# A nanobody against arf-GAP domain and FG repeat-containing protein 2-like

The target was arf-GAP domain and FG repeat-containing protein 2-like from Clupeocephala, possibly a single domain of it.

Target sequence: MSNRKHRDNQEICARKVRELAQTGVNKHCFECNQPGVTYIDITVGCFVCTSCSGMLRGLNPPHRVKSISMTTFSQQEVEFLQNHGNEVNDRSTSSLHK

Starting nanobody, numbered sequentially along the chain: QVQLQESGGGLVAAGGSLRLSCAASGNVLSVLVVGWYRQAPGKERELVASILGLDTIEYADSVKGRFTISRDNAKNTVYLAMASLKPEDTAVYYCAAGYLKRARTGWISPEAMDYWGQGTQVTVSS

All structures and changes in binding described here were computed, and none was confirmed by measurement.

## 1. Y99I/D114Y

Both changes lay in the binder's CDR3, where Y99 had no steady target contact and D114 formed a salt bridge with target R91. With Y99I/D114Y, the predicted hold on the target loosened. The variant could not be placed reliably. Tyrosine cannot replace the charge pairing, a possible cost, although neither change was tested alone.

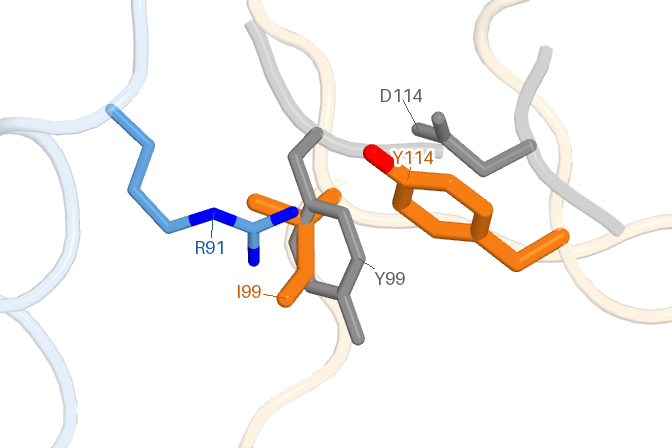
D114Y and Y99I with target R91; in all close-ups, old side chains are gray, new ones orange and target residues blue. Only one of the repeated predictions is pictured each time, with dashes for its possible hydrogen bonds; the text goes by what most predictions agree on, which may be fewer bonds.

## 2. L54Q/R102V

L54 in CDR2 rested against the target's helical Q76, E77 and F80, while R102 in CDR3 touched target F30 and hydrogen-bonded to the backbone of F30 and E31. Much weaker binding was computed for L54Q/R102V, and no dependable arrangement emerged. Either a polar amide against the helix or the loss of arginine's hydrogen-bond donors could have been responsible.

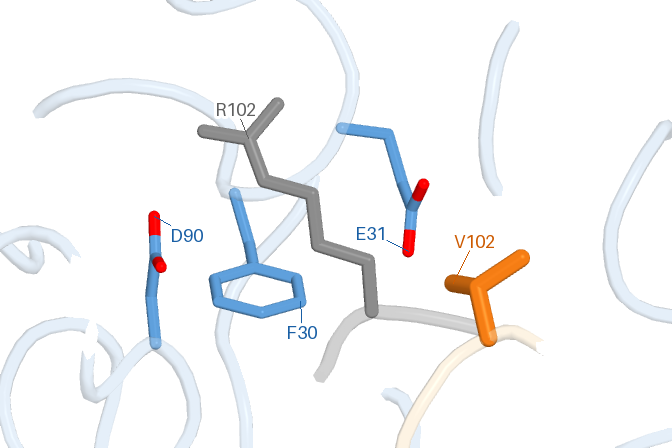
R102V laid onto the parent's pose, with target F30, E31 and D90.

## 3. L32F

L32 in CDR1 sat against the target's nonpolar V44 and F80. With L32F, the binder was predicted to grip far worse, and its position became uncertain. Phenylalanine is also hydrophobic, so its larger, rigid ring probably fitted the space poorly.

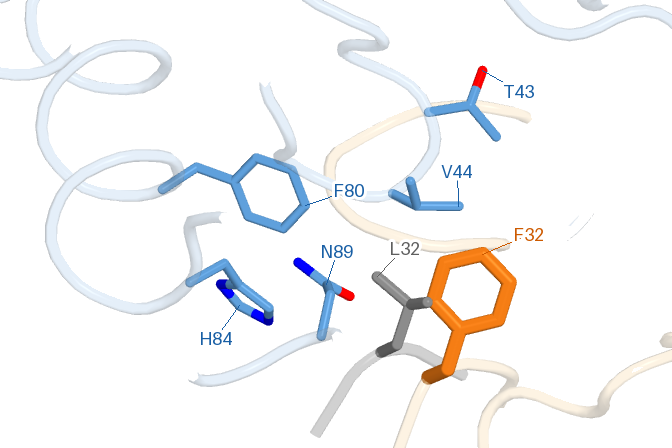
L32F with target T43, V44, F80, H84 and N89.

## 4. D55Q

D55 in CDR2 formed a salt bridge with R64 on a target strand. The D55Q change was predicted to hurt binding, and the complex was not modelled with confidence. Glutamine can hydrogen-bond but is neutral, suggesting that the negative charge mattered.

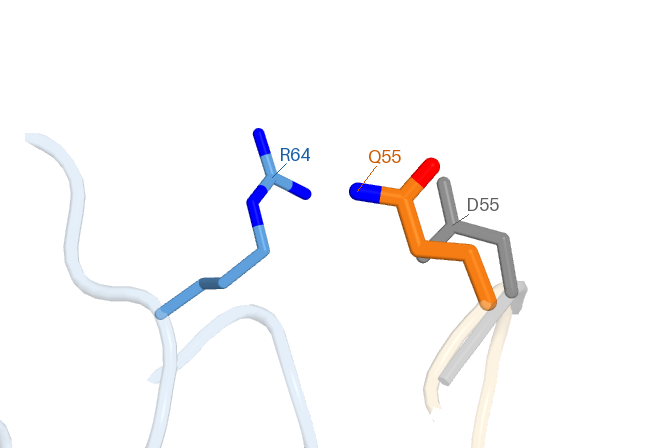
D55Q with target R64.

## 5. L32Q

This step replaced the leucine lying against target V44 and F80 with glutamine. With L32Q, the modelled hold loosened greatly, leaving no trustworthy pose. An amide would be poorly compensated for shedding water against nonpolar neighbours. Taken with L32F, this suggested that both leucine's shape and its hydrophobicity mattered.

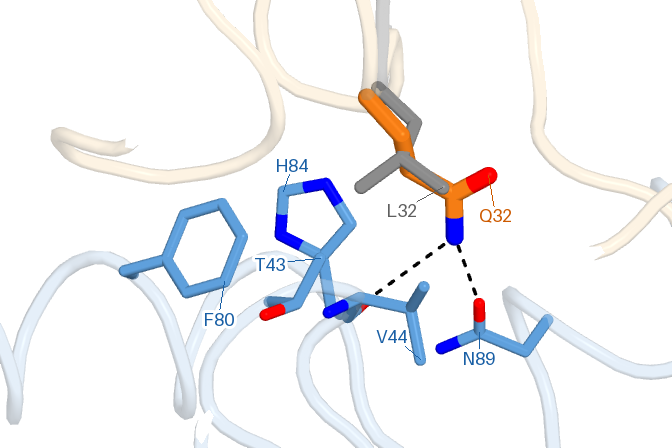
L32Q with target T43, V44, F80, H84 and N89.

## 6. L100E/R102E

In CDR3, L100 only grazed target N89, while R102 bonded to the backbone of target F30 and E31. Far weaker binding was computed for L100E/R102E, with no clear placement. Glutamate cannot donate arginine's hydrogen bonds and might be repelled by E31, but the two changes could not be separated.

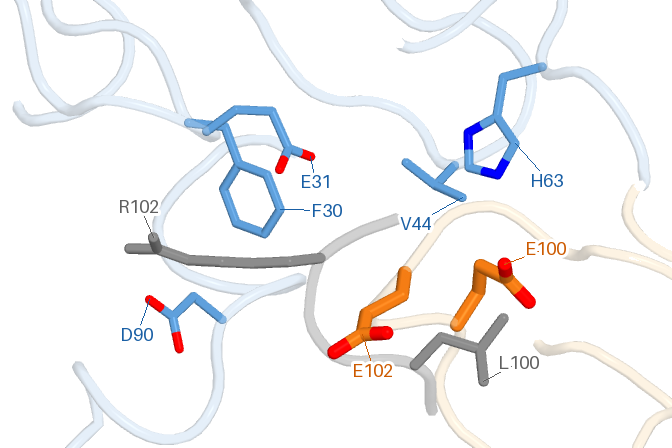
R102E and L100E laid onto the parent's pose, with target F30, E31, V44, H63 and D90.

## 7. A103M/D114E

A103 in CDR3 brushed target F30, E31 and H63, and D114 paired with target R91. With A103M/D114E, the binder was expected to grip much worse, and its docking was unresolved. Methionine may have crowded the target, or the longer acid may have misplaced a charge that it otherwise preserved.

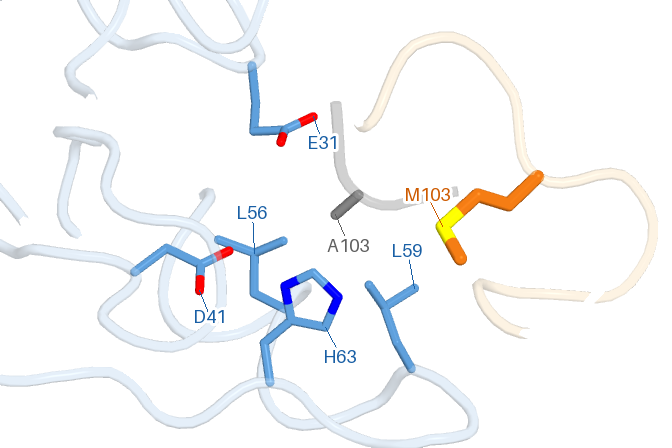
A103M laid onto the parent's pose, with target E31, D41, L56, L59 and H63.

## 8. S30A/L52G

S30 in CDR1 hydrogen-bonded through its backbone to target H84, and L52 in CDR2 covered target T43 and V44. The S30A/L52G change was predicted to hurt binding severely, and no reliable complex resulted. Alanine retains the backbone groups, whereas glycine removes a whole hydrophobic side chain, making L52G the likelier, though unproven, cause.

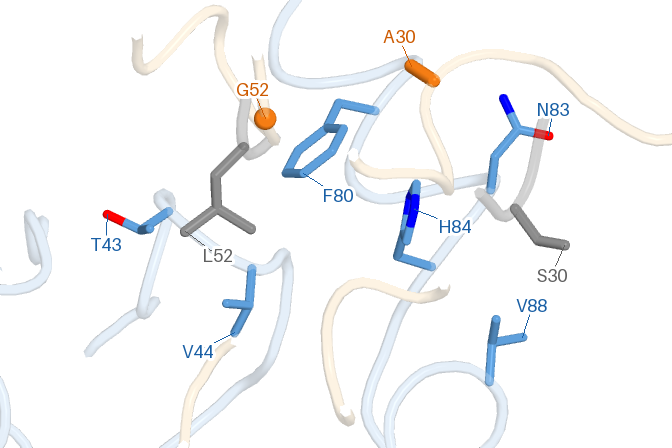
S30A and L52G laid onto the parent's pose, with target T43, V44, F80, N83, H84 and V88.

## 9. S30K/V34F

S30 offered its backbone bond to target H84, while V34, also in CDR1, had no lasting target contact. With S30K/V34F, the predicted hold tightened, and this variant became the parent. The binder shifted, and K30 lay against target N83 and hydrogen-bonded to its backbone. F34 made no steady contact. Lysine's reach and terminal donor offered a plausible explanation.

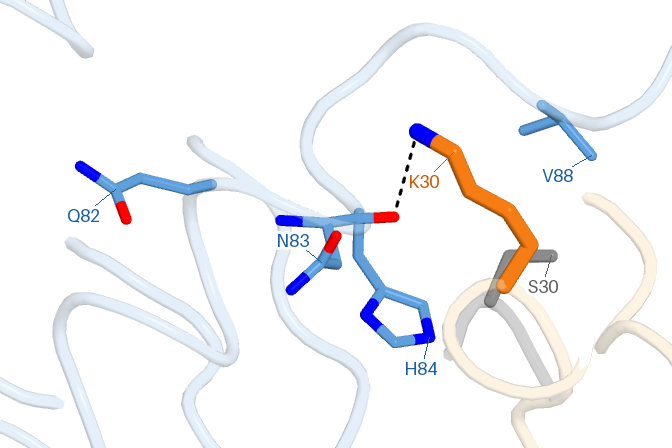
S30K with target Q82, N83, H84 and V88.

## 10. K30S

This step exchanged the lysine bonded to target N83 for the original serine, keeping F34. Weaker binding was computed for K30S. Serine only skimmed target N83, H84 and V88, and a new contact between binder L100 and target N89 did not compensate. The reversal showed that lysine contributed in its own right, probably by reaching N83, so K30 stayed.

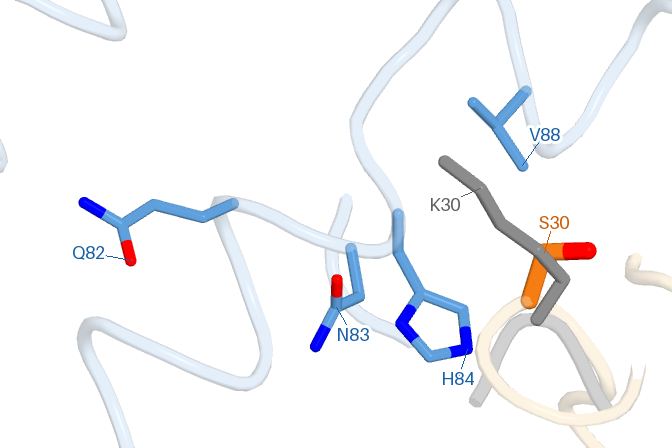
K30S with target Q82, N83, H84 and V88.

## 11. L54F

L54 nestled against Q76, E77 and F80 on the target helix. With L54F, the binder was predicted to grip far worse and could not be positioned with confidence. As at position 32, the site seemed to suit a branched aliphatic group better than a bulky ring.

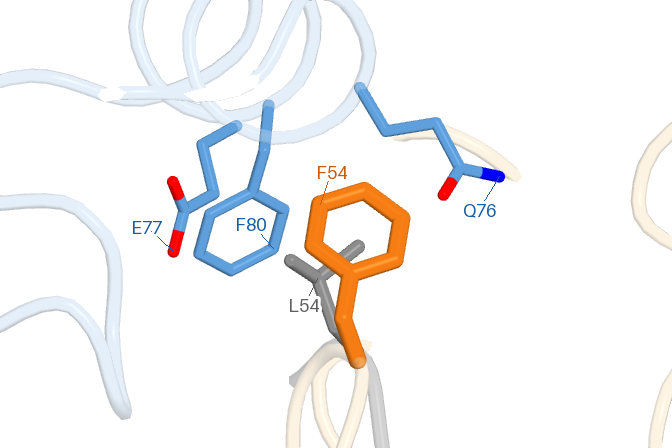
L54F with target Q76, E77 and F80.

## 12. Y99L

In the current parent, Y99 lightly touched target S92. The Y99L change was predicted to help binding and was carried forward. L99 had no steady target contact, but the pose shifted. Binder L29 gained contact with target E79 and a backbone bond to H84, and binder K101 met target F30. Binder V31 lost its bond to H84, and binder L100 left target V44.

The benefit was probably indirect, through the seating of the loops. The similar Y99I had been tried only alongside D114Y, on a different parent.

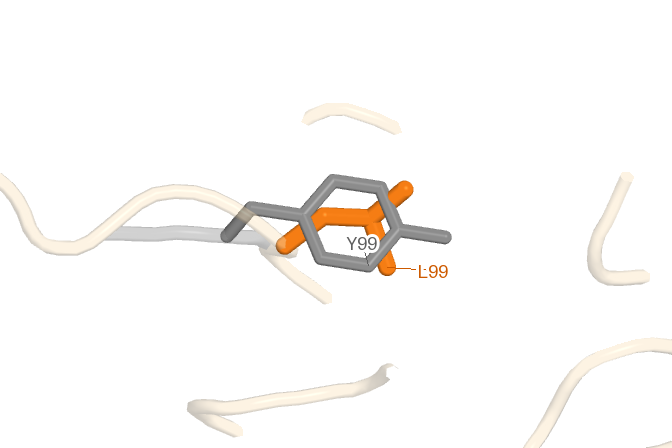
Y99L, with the old binder laid onto the new pose and no target residue near enough to draw.

## 13. M113E

M113 in CDR3 made no persistent target contact. With M113E, the modelled hold loosened. E113 also stayed clear of the target, but the binder moved: L29 left target E79, and K101 lost its contact with target F30 and its bond to the G85 backbone. In this parent, the change may have disturbed CDR3 from a distance.

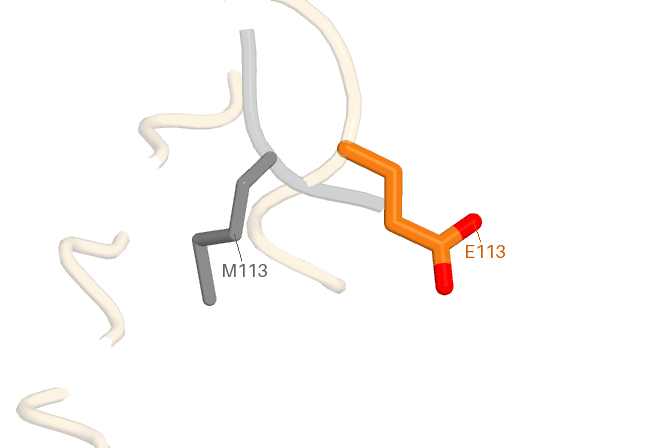
M113E, with no target residue near enough to draw.

## 14. L29H/T105Y

L29 in CDR1 touched target E79 and N83 and bonded through its backbone to H84, while T105 in CDR3 had no steady contact. Essentially unaltered binding was computed for L29H/T105Y, and the parent was retained. H29 kept only the N83 contact, Y105 grazed target H63, and binder K30 no longer packed against N83. The contacts did not explain why these losses cost so little.

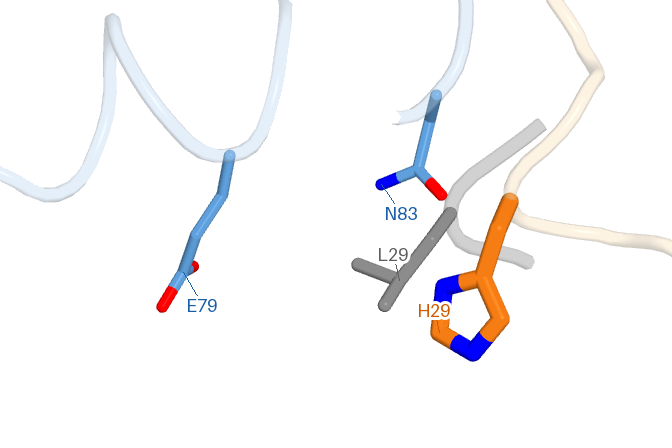
L29H with target E79 and N83.

## 15. K101N/R102N

K101 in CDR3 lay across target F30 and V44 and bonded to the G85 backbone, whereas R102 by now only brushed target T93. With K101N/R102N, the binder was expected to grip worse. Both asparagines merely skimmed target T93, with N102 also near K98. Binder L29 and K30 lost packing against target E79 and N83, respectively, although D114 regained its salt bridge with target R91. Asparagine was probably too short to replace K101, but that change was not isolated.

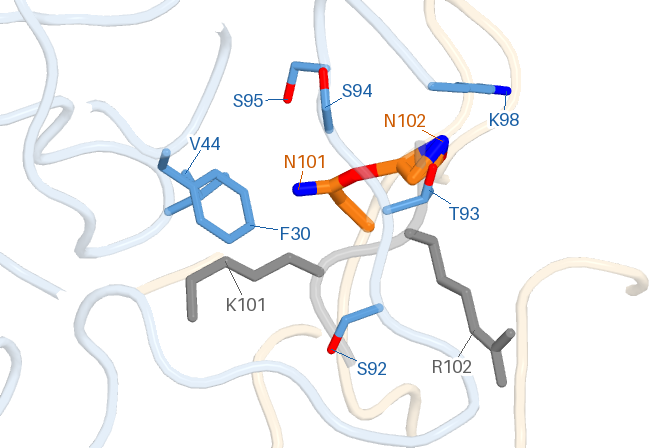
K101N and R102N with target F30, V44, S92, T93, S94, S95 and K98.

## 16. L100G/M113E

L100 had only slight contact with target T93, and M113 had no steady contact. The L100G/M113E change was predicted to help binding, and both substitutions were kept. The pose shifted, with G100 grazing target N89 and E113 still uninvolved. Since M113E alone had been unfavorable in the same parent, the gain apparently depended on glycine, alone or in combination. Its flexibility may have let neighbouring K101 settle better.

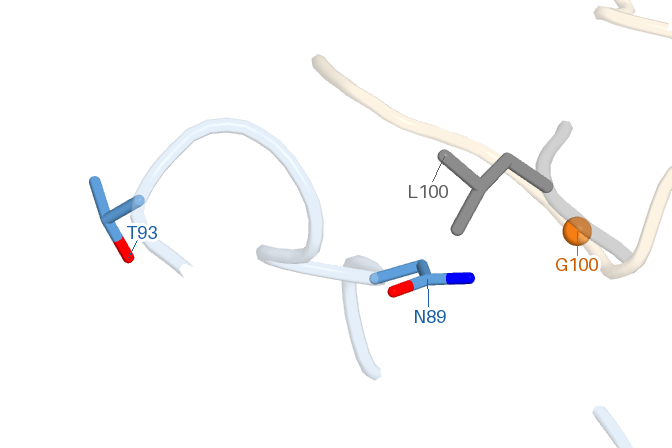
L100G with target N89 and T93.

## What the predictions favor

The best design came from step 16 and carried S30K/V34F/Y99L/L100G/M113E. It was predicted to bind far better than the starting nanobody, with a confidently modelled interface.

Final sequence: QVQLQESGGGLVAAGGSLRLSCAASGNVLKVLVFGWYRQAPGKERELVASILGLDTIEYADSVKGRFTISRDNAKNTVYLAMASLKPEDTAVYYCAAGLGKRARTGWISPEAEDYWGQGTQVTVSS

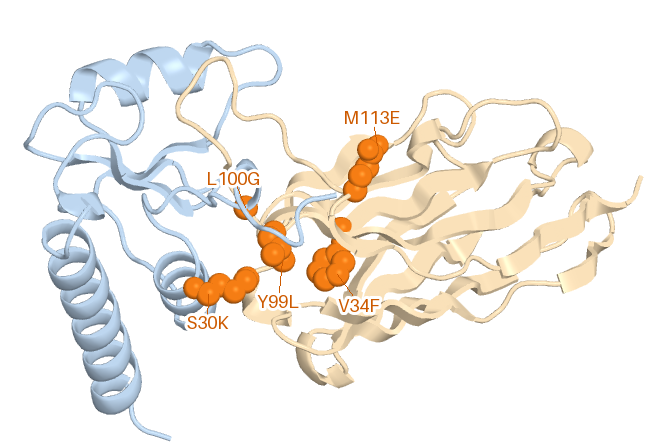
The final complex, with the target pale blue, the binder pale orange and side chains that differ from the start as orange spheres.

The predictions favored leucines at binder positions 32, 52 and 54, covering the target surface around V44 and F80. An acid at 55 paired with target R64, and lysine at 30 reached the N83 backbone. In the final model, binder K101 lay against target F30 and V44 and hydrogen-bonded to the backbones of V44, G85 and N89, while binder R104 also touched F30. Binder L29 contacted target E79, N83 and H84 but appeared more tolerant of change. Binder R102 ended near the like-charged target R91, so its early role did not persist.

The predictions argued against phenylalanine at 32 or 54, glutamine at 32 or 55, serine at 30, and E113 without G100. They favored snug aliphatic packing, an acid facing R64 and long lysines reaching the target backbone, supported by smaller residues at 99 and 100 that probably helped CDR3 settle.